Student: The target is a CPXCG motif-containing cysteine-rich protein from the Bacteroidota/Chlorobiota group.

Target sequence: MNEREICRVCGYISDIPIWDDFGDAIIDEDCSCCGVQWGVQDTSLEEIRRRRSIWLENGGGWVWPAIEPEDWDPTEQLVNIPKKFR

Starting binder sequence: DISVEEFFRRFMSPRELRNFIEGYRRGYDKPARILLVQGFRRYVREFIPGLSSLELHYIVKEEFRKARENGGKEDAREVAARILRRLVEKRREQ

A model of the two together, with the target as the first chain:
Amino acid sequence: MNEREICRVCGYISDIPIWDDFGDAIIDEDCSCCGVQWGVQDTSLEEIRRRRSIWLENGGGWVWPAIEPEDWDPTEQLVNIPKKFR
Amino acid sequence: DISVEEFFRRFMSPRELRNFIEGYRRGYDKPARILLVQGFRRYVREFIPGLSSLELHYIVKEEFRKARENGGKEDAREVAARILRRLVEKRREQ
Repeated sequence: MNEREICRVCGYISDIPIWDDFGDAIIDEDCSCCGVQWGVQDTSLEEIRRRRSIWLENGGGWVWPAIEPEDWDPTEQLVNIPKKFR
Repeated sequence: DISVEEFFRRFMSPRELRNFIEGYRRGYDKPARILLVQGFRRYVREFIPGLSSLELHYIVKEEFRKARENGGKEDAREVAARILRRLVEKRREQ
């Protein structure tokens, strides 16, 4: 699993690198699943956990339902999150 | 070289294609772009393995921007066809 392609809030795998070797965002996008703005709204573990809690409280769904995979489950997706961002 | 219709058939699921066309038509460019990138990643993996995922992302993003700036008259098929043509040119350069 390439940690650089993983949203730190929800575990979405972007299939493109979000983060460089230094942990800085190299793409100016928001997560299509949880909506977090990478490199802006996820720059501390406190912010990551707060946004994760809000996303889960609101049902753990997708900002863009059209790209939700079949048989998708937020609990399974959360497993993708590297330990240091849990 | 394949047509854009053959690309859709081989590299996008029916659900992905339907959602791409509908999302593009409704002006939901970000999800439409992501769905199309997923299809083109499969094409690139098979035919242009030297093209990075980041480069593909920006190619597709640029072509969406052009489609909207040029009077907004291009439909989803035309945008995808232009991207495919651009990728075929890159394939020939390798």

Tutor: None of these binders has been made or assayed, so every structure and binding effect here is a prediction.

Student: What happens to binding if we go with K30H?

Tutor: It is predicted to improve. K30, on the binder's third helix, forms a salt bridge with target E29 and a hydrogen bond to the backbone of target D30. Histidine instead hydrogen-bonds to target S32 and packs against target W64, while binder L35 loses touch with target I67. A compact polar ring may suit this spot better than a flexible charge. K30H enters the parent sequence.

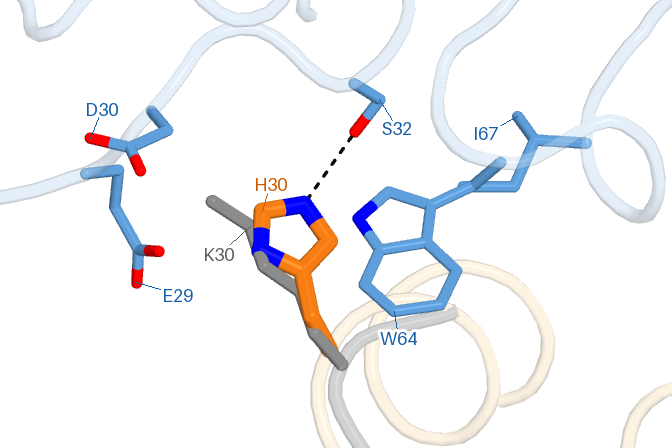
K30H near target E29, D30, S32, W64 and I67, with the old side chain gray, the new one orange and target residues blue. Here and below, any dashes link polar atoms that lie close in one sampled model; the text counts only contacts that most of the models share.

Student: Does S53H make this a weaker binder?

Tutor: Yes, much weaker in the prediction. S53, on the fourth helix, only grazes target D15 and I16. With histidine, no reliable binding arrangement emerges, perhaps because there is too little room for a ring. We keep serine.

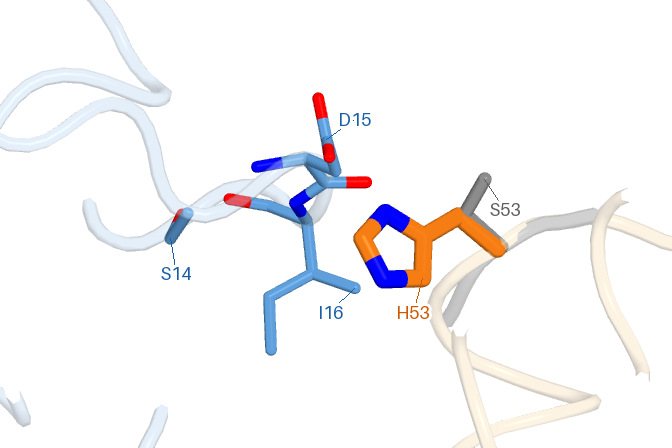
S53H overlaid on the parent's pose, with target S14, D15 and I16.

Student: If R33A were made, would you expect a stronger or weaker binder?

Tutor: Weaker, as modelled. R33, on the third helix, pairs its positive charge with target E29. Alanine makes no lasting contact, and binder H57 also stops packing against that glutamate. The salt bridge appears to matter, so arginine stays.

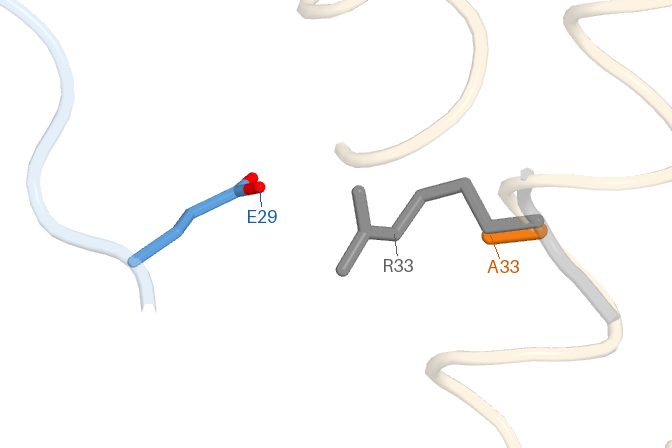
R33A beside target E29.

Student: Assess whether H57F damages binding.

Tutor: It doesn't; predicted binding improves greatly. H57, on the fourth helix, lies against target I16, I27 and E29 and hydrogen-bonds to the last. Phenylalanine packs on I16 and E29 without that bond. Elsewhere, binder L35 regains target I67, binder R41 hydrogen-bonds to the backbone of target D15, and binder Y58 meets target I27. The larger, more hydrophobic ring probably seats the helix better. H57F joins the parent sequence.

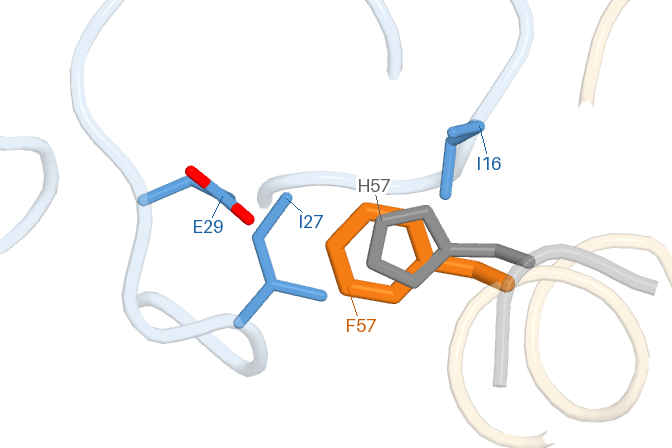
H57F with target I16, I27 and E29.

Student: What does G23S do to binding?

Tutor: The prediction improves. G23, on the second helix, has no steady contact, and serine just brushes target A66. Binder R15 also gains packing against target E70. Serine may steady the helix, being less flexible than glycine, but these contacts hardly explain the gain. We carry G23S forward.

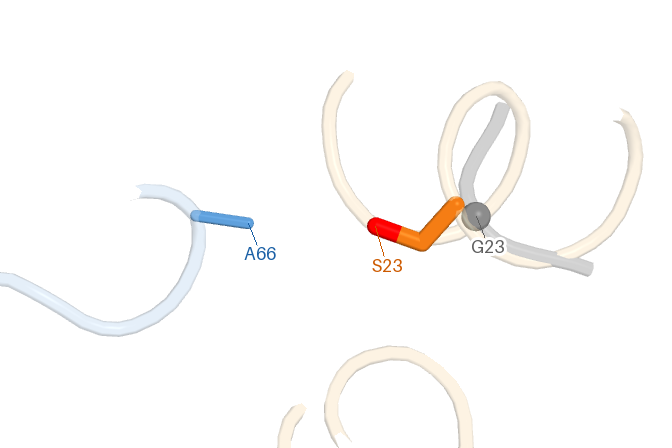
G23S near target A66.

Student: Does L35Y weaken binding?

Tutor: Yes, the predicted loss is large. L35, on the third helix, makes a hydrophobic contact with target I67. With tyrosine, the binder cannot be placed confidently, suggesting that its bulk or hydroxyl fits poorly. Leucine remains.

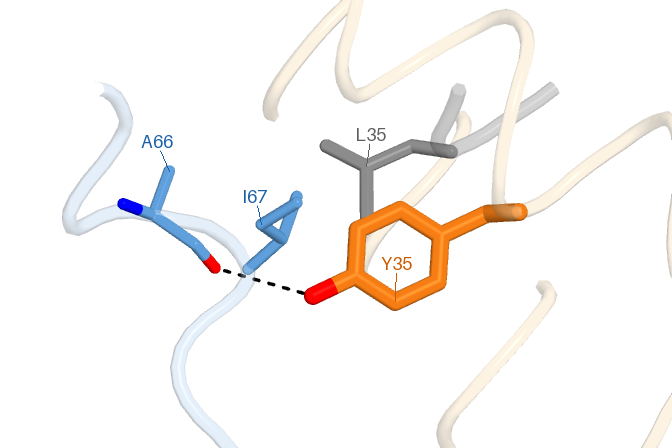
L35Y with target A66 and I67.

Student: Would you call R41Y a stronger or weaker binder?

Tutor: Far weaker, by prediction. R41, further along the third helix, packs against target D15 and forms a salt bridge with it. Tyrosine cannot supply that charge, which may be why no dependable complex appears. We retain arginine.

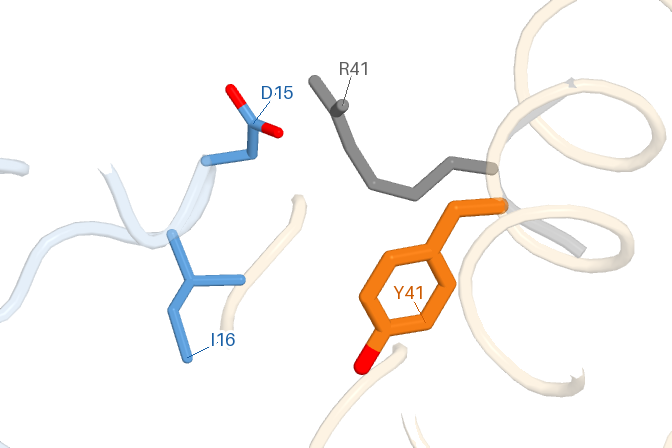
R41Y overlaid on the parent's pose, with target D15 and I16.

Student: Assess whether E93R harms binding.

Tutor: It doesn't; computed binding is stable. Neither side chain engages the target from this end of the fifth helix, so reversing the charge seems to matter little. The parent sequence is unchanged.

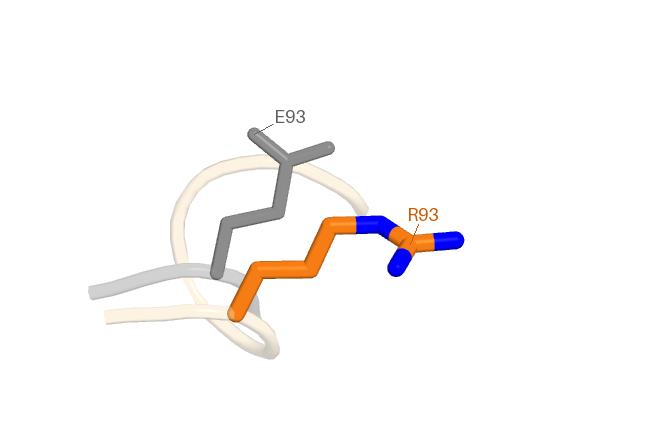
E93R, with no target residue close enough to draw.

Student: What happens if we go with L54F?

Tutor: Predicted binding gets weaker. L54, on the fourth helix, rests on target P17. Phenylalanine contacts target I26 instead, and binder Y58 loses target I27. The ring apparently trades away useful packing, so leucine stays.

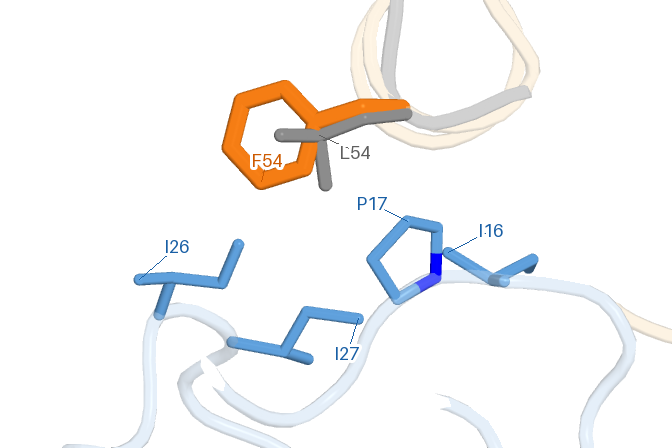
L54F among target I16, P17, I26 and I27.

Student: Does V60I make the binder weaker?

Tutor: No, modelled binding is about the same. Although position 60 is on the fourth helix, neither valine nor the slightly larger isoleucine holds a contact with the target. We keep valine.

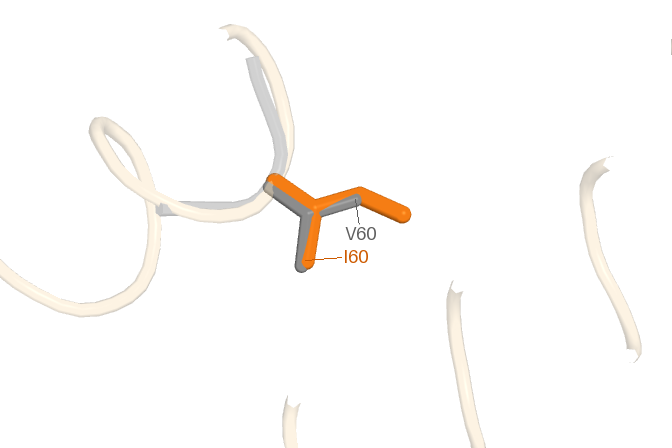
V60I, with no target residue within drawing range.

Student: With L54I, is the binder stronger or weaker?

Tutor: Neither; the prediction is comparable to before. Isoleucine preserves leucine's contact with target P17 and adds target I26. Binder H30 now packs on target D30, and binder Y58 hydrogen-bonds to the backbone of target D28. These additions bring no clear gain, but unlike phenylalanine, isoleucine keeps the proline contact, which may be why it is tolerated. The parent sequence keeps leucine.

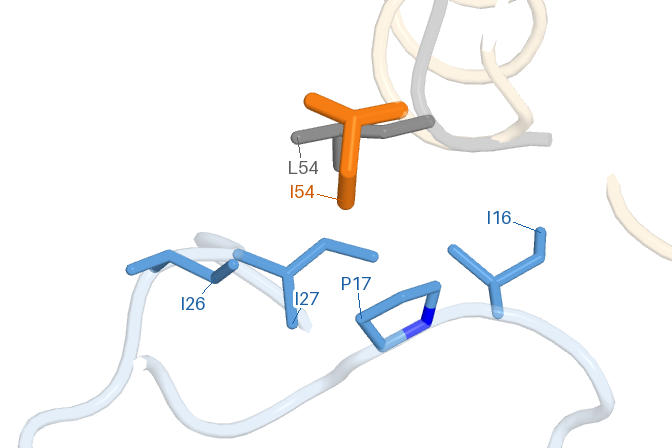
L54I among target I16, P17, I26 and I27.

Student: Assess whether K61R damages binding.

Tutor: It doesn't; binding is expected to hold steady. From the fourth helix, lysine and arginine both hydrogen-bond to the backbone of target D28 and form a salt bridge with target E29. Either long, positive side chain seems adequate, and lysine stays.

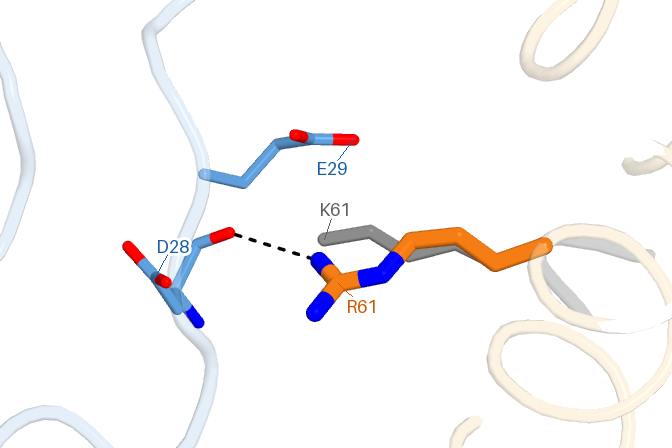
K61R with target D28 and E29.

Student: What becomes of binding with R15H?

Tutor: It weakens in the prediction. R15, on the second helix, hydrogen-bonds to the backbone of target E68 and lies against target E70. Histidine sustains neither contact, probably because it is too short. We keep arginine.

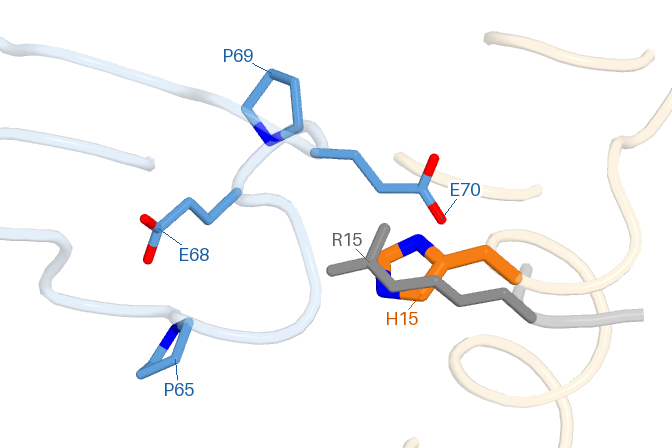
R15H near target P65, E68, P69 and E70.

Student: Does R15E make this a weaker binder?

Tutor: Yes, it is predicted to. Glutamate gives up arginine's contacts and puts a negative charge near target E70, while binder N19 loses its hydrogen bond to the backbone of target A66. Repulsion may contribute, though the histidine variant suggests that losing arginine is costly by itself. R15 stays.

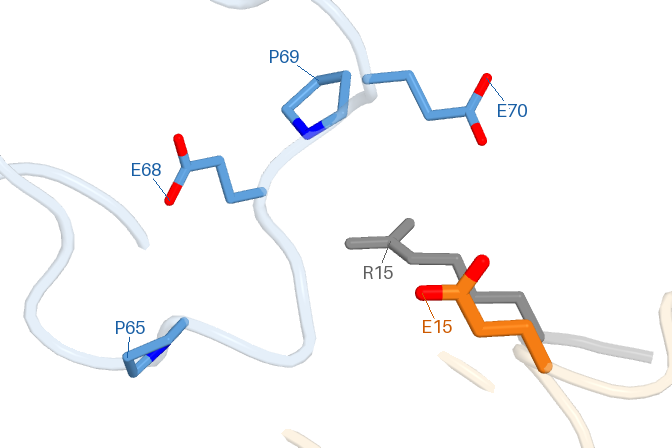
R15E near target P65, E68, P69 and E70.

Student: Would F57Y give a stronger or weaker binder?

Tutor: Neither; computed binding is similar. In the current parent sequence, F57 packs against target I16, I27 and E29. Tyrosine keeps the isoleucine contacts and hydrogen-bonds to the glutamate, while binder V37 reaches target I16. The ring seems to count for more than the hydroxyl. Phenylalanine remains.

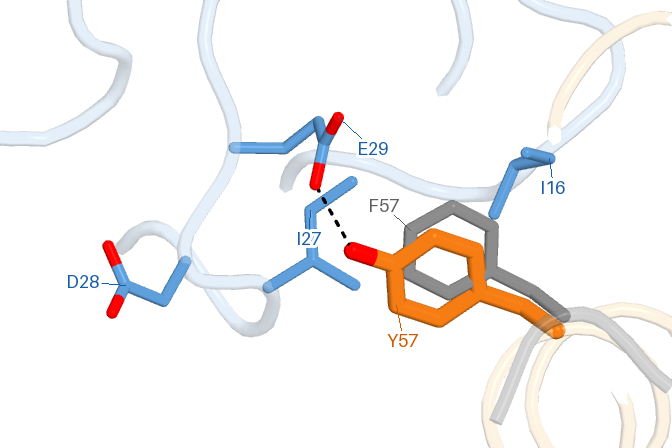
F57Y with target I16, I27, D28 and E29.

Student: Assess whether F57I hurts binding.

Tutor: It does; predicted binding suffers badly. Isoleucine retains target I16 but loses target I27 and E29, and binder Y58 also comes away from target I27. Hydrophobicity alone appears insufficient: this site seems to need the breadth of a six-membered aromatic ring. We keep phenylalanine.

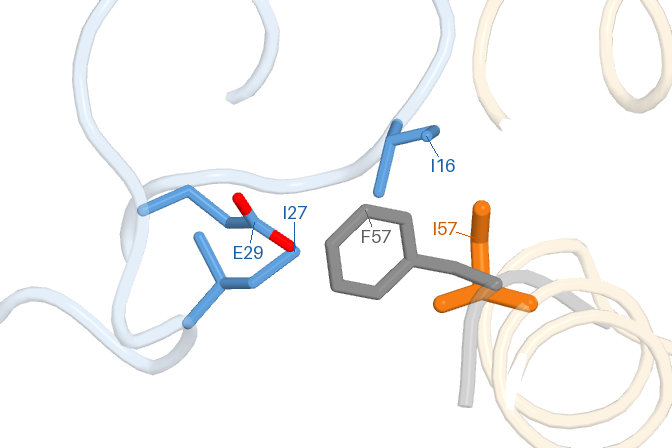
F57I with target I16, I27 and E29.

Student: Which design is best overall?

Tutor: The K30H/G23S/H57F variant, which has a confidently modelled interface and is predicted to bind far better than the starting design.

Final sequence: DISVEEFFRRFMSPRELRNFIESYRRGYDHPARILLVQGFRRYVREFIPGLSSLELFYIVKEEFRKARENGGKEDAREVAARILRRLVEKRREQ

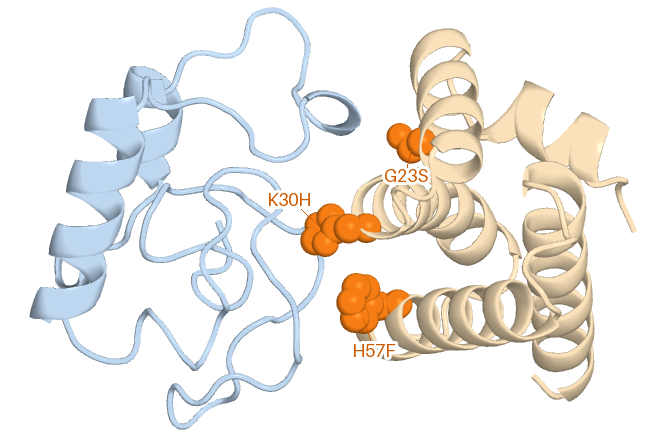
The final complex, with the target pale blue, the binder pale orange and side chains that differ from the start as orange spheres.

Student: What does this target want from a binder?

Tutor: The predictions favor hydrophobic packing supported by well-placed positive charges. Against the target's loops, they prefer phenylalanine or tyrosine at binder position 57, covering target I16 and I27, and leucine or isoleucine at 54, on target P17. Around target W64 and I67, they favor histidine at binder position 30 and leucine at 35, with binder Y28, P31 and I34 also packing there, though those were never varied. Small serines suit binder positions 23 and 53.

For the acidic surface, the predictions favor binder R41 at target D15, binder R33 and either lysine or arginine at 61 beside target E29, and binder R15 reaching target E68 and E70. They argue against giving up arginine at binder positions 15, 33 or 41, introducing bulky rings at 35, 53 or 54, or removing the aromatic ring at 57.